User: Which surface does this minibinder cover on its target, a transglycosylase SLT domain-containing protein from Pseudomonadota?

Target: MAQNALKNQSGTLSNANDKKKEVVSVDDAKRLKEIRAIVKNSNLSSLDDNLIICQVYMESRFNERSGENEHSARGLMQMQRNAVRQVYKYRVKKNTGKSARDKDLPDIYAKADAFYNSEKIYEESDNIKIGTEYMQYWIDRNKNDIVQAYKDYRGKENGIYYNKIKVCADKLSGDPNNMQLLRDMVDVKK

Starting binder: MINLTELDDDQLWDLAVRMRRELYPDEEYHDGAGGDEDEPSEGPPRTRYEFYDLLRRLRAAQQ

In silico complex, binder last:
Amino acid sequence: MAQNALKNQSGTLSNANDKKKEVVSVDDAKRLKEIRAIVKNSNLSSLDDNLIICQVYMESRFNERSGENEHSARGLMQMQRNAVRQVYKYRVKKNTGKSARDKDLPDIYAKADAFYNSEKIYEESDNIKIGTEYMQYWIDRNKNDIVQAYKDYRGKENGIYYNKIKVCADKLSGDPNNMQLLRDMVDVKK
Amino acid sequence: MINLTELDDDQLWDLAVRMRRELYPDEEYHDGAGGDEDEPSEGPPRTRYEFYDLLRRLRAAQQ
Repeated sequence: MAQNALKNQSGTLSNANDKKKEVVSVDDAKRLKEIRAIVKNSNLSSLDDNLIICQVYMESRFNERSGENEHSARGLMQMQRNAVRQVYKYRVKKNTGKSARDKDLPDIYAKADAFYNSEKIYEESDNIKIGTEYMQYWIDRNKNDIVQAYKDYRGKENGIYYNKIKVCADKLSGDPNNMQLLRDMVDVKK
Repeated sequence: MINLTELDDDQLWDLAVRMRRELYPDEEYHDGAGGDEDEPSEGPPRTRYEFYDLLRRLRAAQQ
């Protein structure tokens, strides 16, 4: 059992390698399982769950409080105020079959902003629900052109965002618990 | 003058999305993944919401 003398560099506390800060731990497989379970129950898009899982990692590195006190994009799927407003209008259109009327916009936006400014934006299920609704909004708007929907979610026309997510999701489907696939997706390699 | 008063909110938004897409089709600017869509623009509109906001104000002014 020669392996754990080397873990003396972690000799502060009990668990080996918890302090290996520069290396992303393979022990993160537990978080991947948690995220997969949340996505399974919260995905309101037509997209495969592995695409959403990879997108969540791209956006937040699985940090449910991403953006807090830093910028306006918030939570697991990095929802911005204007994105939340579009989802609230999209919900009205789904429920009524008609575009929101101009006279109803102040109330719709007030409700959207109340959600965006609340702790709910950081709740994992609530964030993934609204983020996947925003993806579905773009899918519907683009007549199922998935590539363009991802460009519109991202706000850039170069296609890199979707290409990275798609490659990662394809690999993840064959190896569902491998956290290193997600780390590789976001790693800047030469 | 373009008559915007015949457009509903979805049509204004669609126009704004198209304008932004046509004016900035490829990497004209970067604001980073997951970042704030703006700092308010000092110049012409750059984001979909800045175009949409402009169009809403112009429609209101055409009364």

Model: It covers a largely helical surface where charged residues, including Lys89, Lys93, Asp102 and Arg141, lie alongside the aromatic Tyr109, Tyr137 and Trp138. The 63-residue binder meets them with two helices and a loop. All structures and outcomes here are computed rather than measured, with each effect coming from a comparison of predicted interfaces.

User: What do E27D, H30D and G34A do together in the binder's loop?

Model: The variant underperforms in silico against the parent sequence, meaning the best design so far. Binder Glu27 and His30 have no steady target contacts, and Gly34 only grazes the target's Glu59, Ala73, Gln78 and Arg154. The variant has no reliable placement, so the cause is unclear and no single mutation can be blamed.

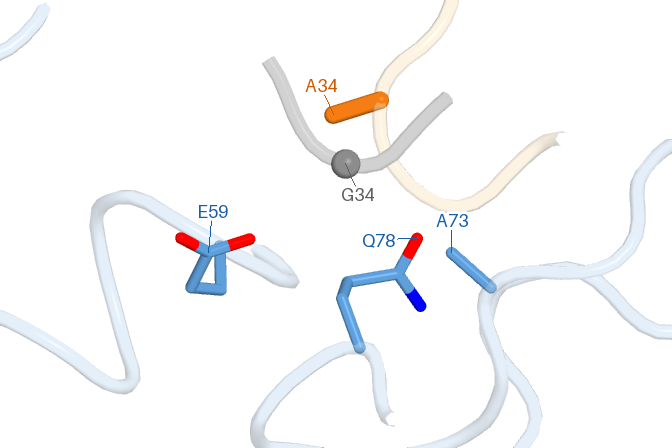
G34A laid onto the parent's pose near target Glu59, Ala73 and Gln78, with the old side chain gray, the new one orange and target residues blue. Throughout, dashed lines are the polar contacts of just the one model drawn; the description keeps to bonds found in a majority of the models.

User: What about D9H, in the first helix?

Model: It is expected to be a much weaker binder. Binder Asp9 forms a salt bridge with target Lys89, despite lying near the like-charged Asp102. The histidine variant cannot be positioned with confidence, plausibly because a mostly neutral ring cannot replace that charge pair.

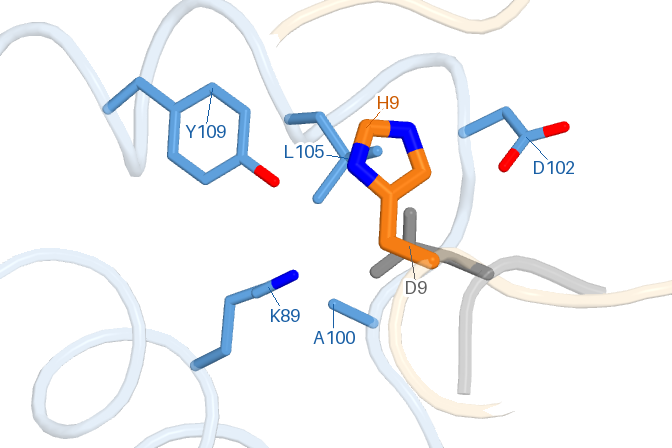
D9H laid onto the parent's pose, with target Lys89, Asp102 and Leu105.

User: And R48F, in the second helix?

Model: This mutation is disfavored by the calculation. Binder Arg48 lies against target Trp138 and hydrogen-bonds to the backbone of Asp152. Phenylalanine could offer packing but has no side-chain donor, which may explain the result, though its own contacts are uncertain.

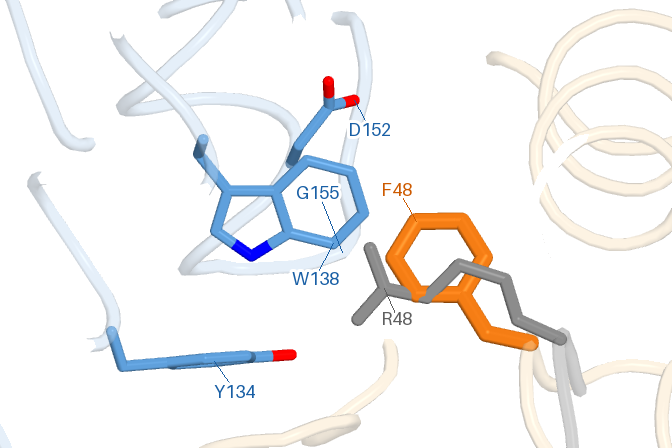
R48F with target Tyr134, Trp138, Asp152 and Gly155.

User: How does Y49W fare, one position along?

Model: It comes out far ahead in the prediction and joins the parent sequence. Binder Tyr49 rests against target Asn82 and Gln86, hydrogen-bonding to the former's backbone and to the latter. Tryptophan gives up those bonds but keeps the packing and extends it to Arg85 and Tyr109. The broader ring probably covers this patch better.

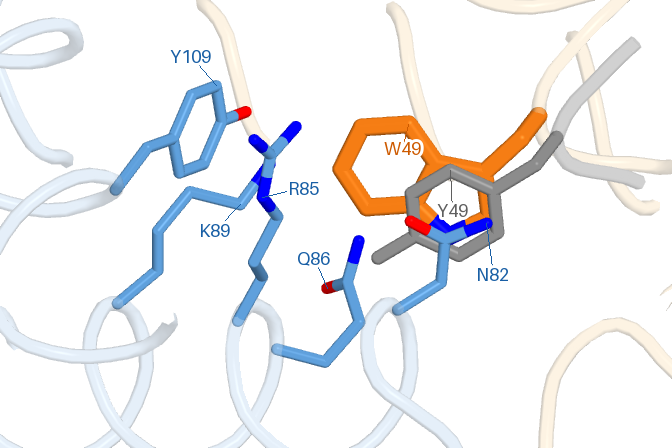
Y49W with target Asn82, Arg85, Gln86 and Tyr109.

User: What happens with G35W in the loop?

Model: G35W is predicted to destabilize the complex. The backbone of binder Gly35 hydrogen-bonds to target Ala73 and Gln80, whereas that of Trp35 bonds to Arg81. Binder Glu37 also loses its bond to target Ser72. Binder Pro25 and Glu28 gain contacts with target Glu157 and Arg154, respectively, but these apparently do not compensate.

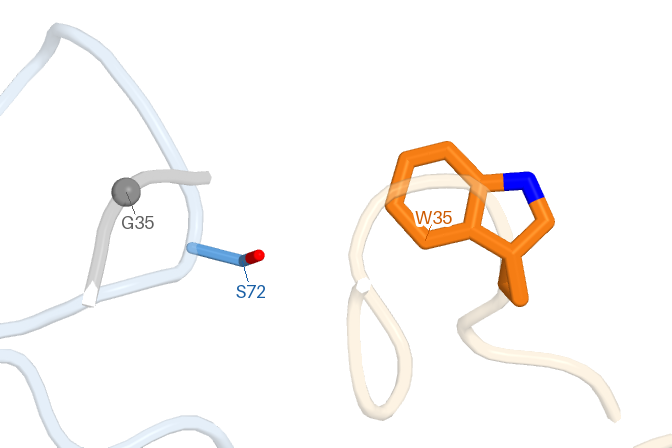
G35W near target Ser72, with the parent laid onto the new pose.

User: And G35L at the same position?

Model: Leucine comes out behind in the prediction. It only brushes target Ser72, and the bonds made by binder Gly35 and Glu37 disappear again. Both replacements suggest that this loop arrangement relies on glycine's small size or backbone freedom.

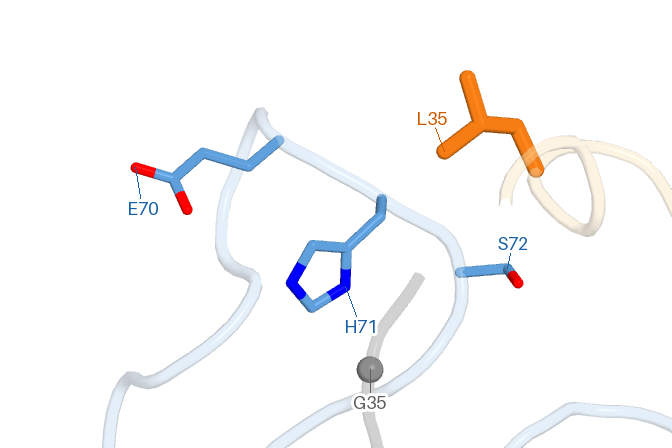
G35L near target Glu70, His71 and Ser72, with the parent laid onto the new pose.

User: What does D9Y do?

Model: It underperforms in silico by a wide margin. In the parent sequence, Asp9 pairs with target Lys89 and sits against Leu105. No dependable arrangement emerges for tyrosine. As with histidine, exchanging a compact negative group for a ring is the likely problem.

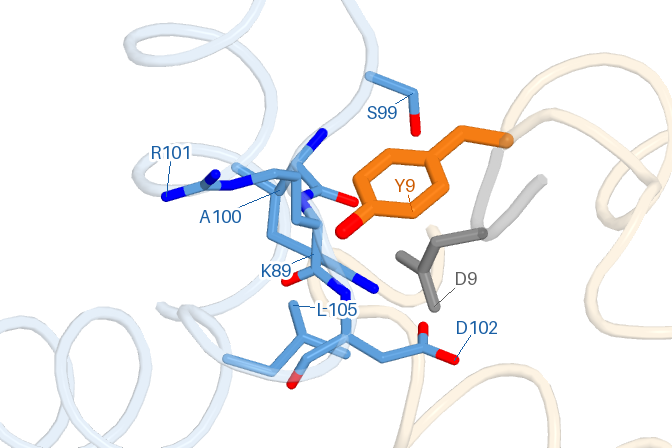
D9Y laid onto the parent's pose, with target Lys89, Asp102 and Leu105.

User: How about R18Y, G34K and Y52F together?

Model: The calculation strongly disfavors this variant and leaves its placement unresolved. In the parent sequence, Arg18 in the first helix hardly reaches target Arg141, Gly34 bonds through its backbone to target Gln78 and Gln80, and Tyr52 in the second helix hydrogen-bonds to target Lys89 and Tyr109. Removing the hydroxyl or crowding the loop could each hurt, but the effects cannot be separated.

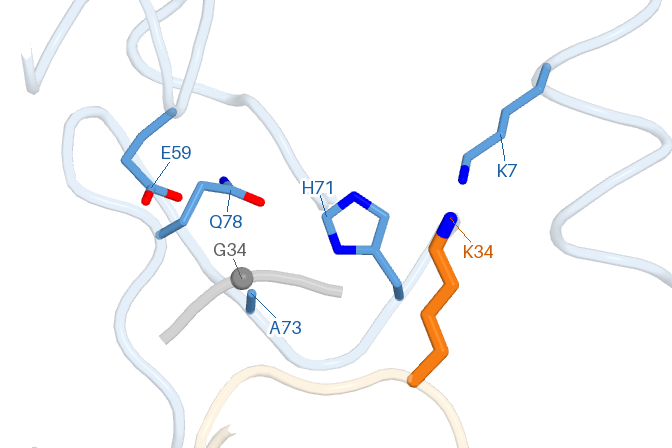
G34K laid onto the parent's pose, with target Glu59, His71, Ala73 and Gln78.

User: What comes of combining D9L, D14E and A33I?

Model: A much weaker binder is expected. Binder Asp9 and Asp14, both in the first helix, form salt bridges with target Lys89 and Arg141, while loop residue Ala33 touches target Tyr153. The variant yields no trustworthy structure of the complex. Losing Asp9's charge fits the earlier results, although the other mutations may contribute.

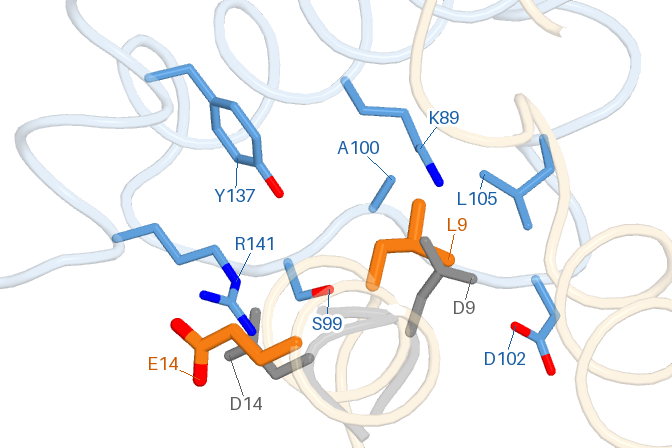
D9L and D14E laid onto the parent's pose, with target Lys89, Leu105, Tyr137 and Arg141.

User: What about D10F, in the first helix?

Model: It is predicted to destabilize the complex greatly. Binder Asp10 makes a salt bridge with target Lys93 and nestles against Ser99, hydrogen-bonding to it through both backbone and side chain. Phenylalanine's contacts cannot be established, but its side chain offers neither charge nor hydrogen bonds, which probably matters here.

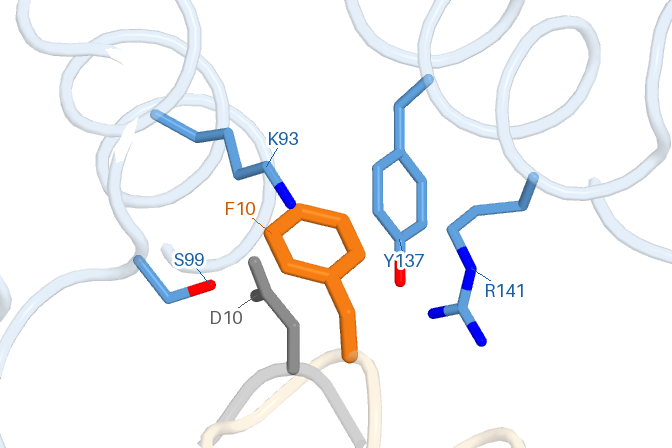
D10F with target Lys93, Ser99, Tyr137 and Arg141.

User: And D10P?

Model: Proline comes out far behind in the prediction, with no settled position on the target. It lacks a backbone amide hydrogen and restricts the chain's shape. The simplest explanation covering both mutations, though, is loss of the carboxylate facing target Lys93 and Ser99.

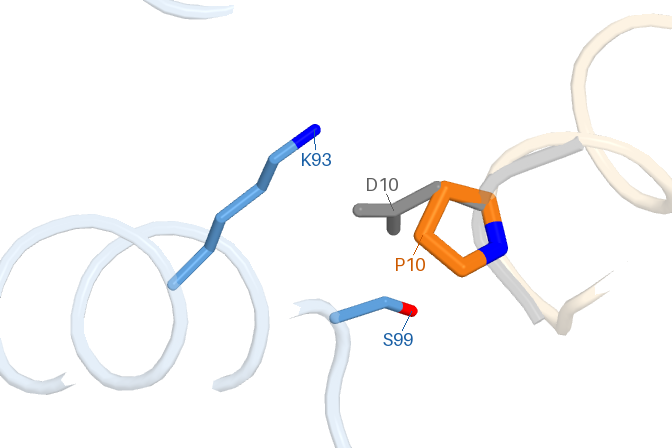
D10P laid onto the parent's pose, with target Lys93 and Ser99.

User: How does R59K, in the second helix, compare?

Model: It outperforms the parent sequence in silico and is carried forward. Lysine keeps arginine's salt bridge with target Asp102. Elsewhere, binder Arg56 gains a bridge to Asp102, and binder Glu37 bonds to the backbones of target Arg81 and Asn82. Binder Asp10 loses its side-chain bond to Ser99, and binder Val17 its packing against Trp138. The benefit may lie in these rearrangements, since the local contact does not explain it.

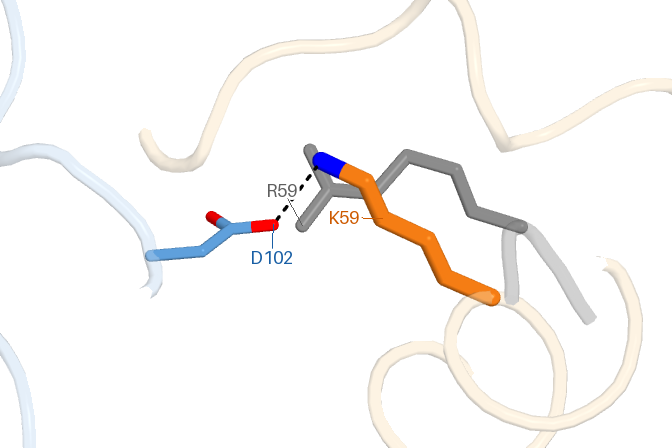
R59K with target Asp102.

User: What does V17W do in the first helix?

Model: This variant is expected to be a weaker binder. Binder Val17 only skims target Trp138 and Arg141. Tryptophan reaches target Asp152, but binder Arg21 loses its salt bridges to Asp152 and Glu157. The large ring may displace that arginine, at a cost exceeding the gains from binder Asp10 meeting Arg141 and binder Asp38 meeting Ser72.

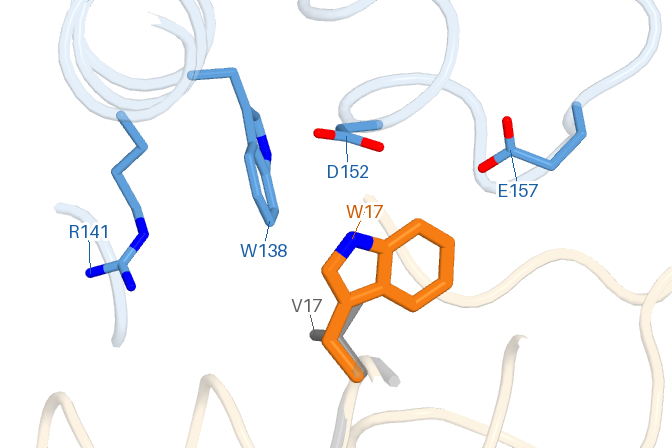
V17W with target Trp138, Arg141, Asp152 and Glu157.

User: And A33E in the loop?

Model: The calculation disfavors it. Binder Ala33 tucks against target Tyr153 and makes backbone hydrogen bonds with Tyr153 and Arg154. Glutamate merely grazes target Ser72, while binder Gly35 and Glu37 lose contacts with Gln80. A longer, charged side chain seems to keep the loop from lying close.

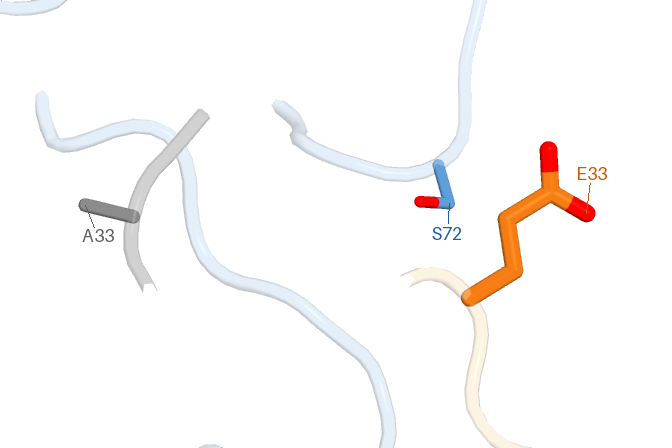
A33E near target Ser72, with the parent laid onto the new pose.

User: What about W13F, Y29D and D53R together?

Model: The combination is predicted to stabilize the complex and becomes the parent sequence. In the first helix, Phe13 keeps tryptophan's packing against target Gln86 and Trp138, and trades a hydrogen bond to Tyr137 for packing. In the loop, Asp29 retains tyrosine's contacts with target Gly155 but loses the bond to Glu157. In the second helix, Asp53 has no steady contact, whereas Arg53 approaches target Arg81 and Arg85, normally an unfavorable pairing.

The binder also shifts. Its Asp10 and Val17 regain their lost contacts and its Asp31 bonds to target Gln80, while its Ala33, Gly35 and Glu37 lose contacts. No single mutation can take the credit.

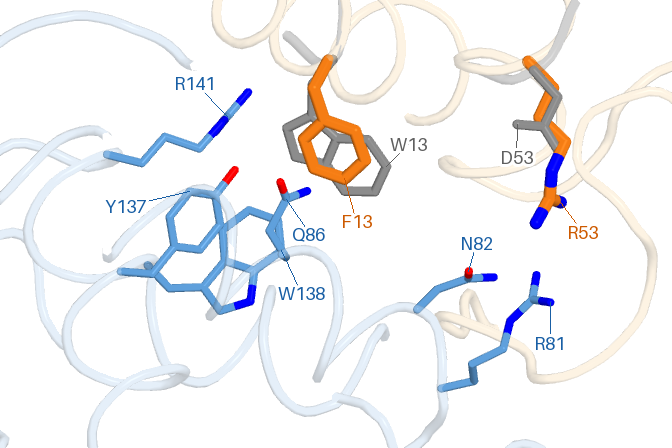
W13F and D53R with target Arg81, Gln86, Tyr137 and Trp138.

User: Which design is best overall?

Model: The one carrying W13F, Y29D, Y49W, D53R and R59K. It comes out far ahead of the start in the prediction, with a confidently modelled interface.

Final binder: MINLTELDDDQLFDLAVRMRRELYPDEEDHDGAGGDEDEPSEGPPRTRWEFYRLLRRLKAAQQ

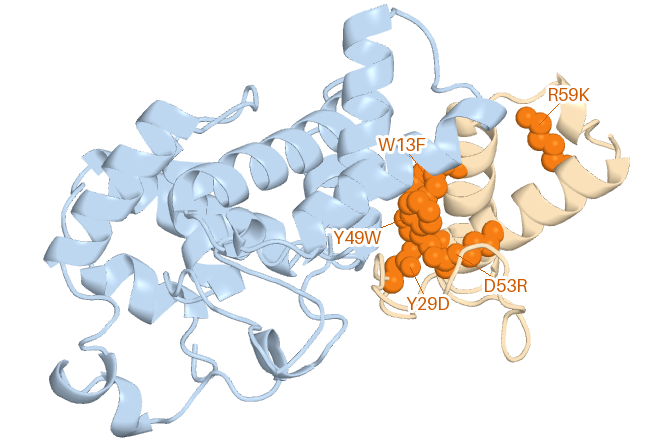
The whole final complex, with the target pale blue, the binder pale orange and side chains that differ from the start as orange spheres.

User: So what does this target want from a binder?

Model: The predictions favor aspartates at binder positions 9 and 10, facing target Lys89 and Lys93, as every variant replacing either falls far behind. Binder Asp14 pairs with target Arg141, and positive side chains meet the target's acids: Arg21 at Asp152 and Glu157, and Arg56 and Lys59 at Asp102.

They also favor tryptophan over tyrosine at binder position 49, against target Asn82 and Tyr109, and arginine over phenylalanine at 48, where it both packs and donates a hydrogen bond. Binder Phe13 supplies aromatic packing and Tyr52 hydrogen bonds, though neither position is tested alone.

The predictions argue against a bulky ring at binder position 17 and larger side chains at 33 and 35, where small residues appear to let the loop's backbone reach the target.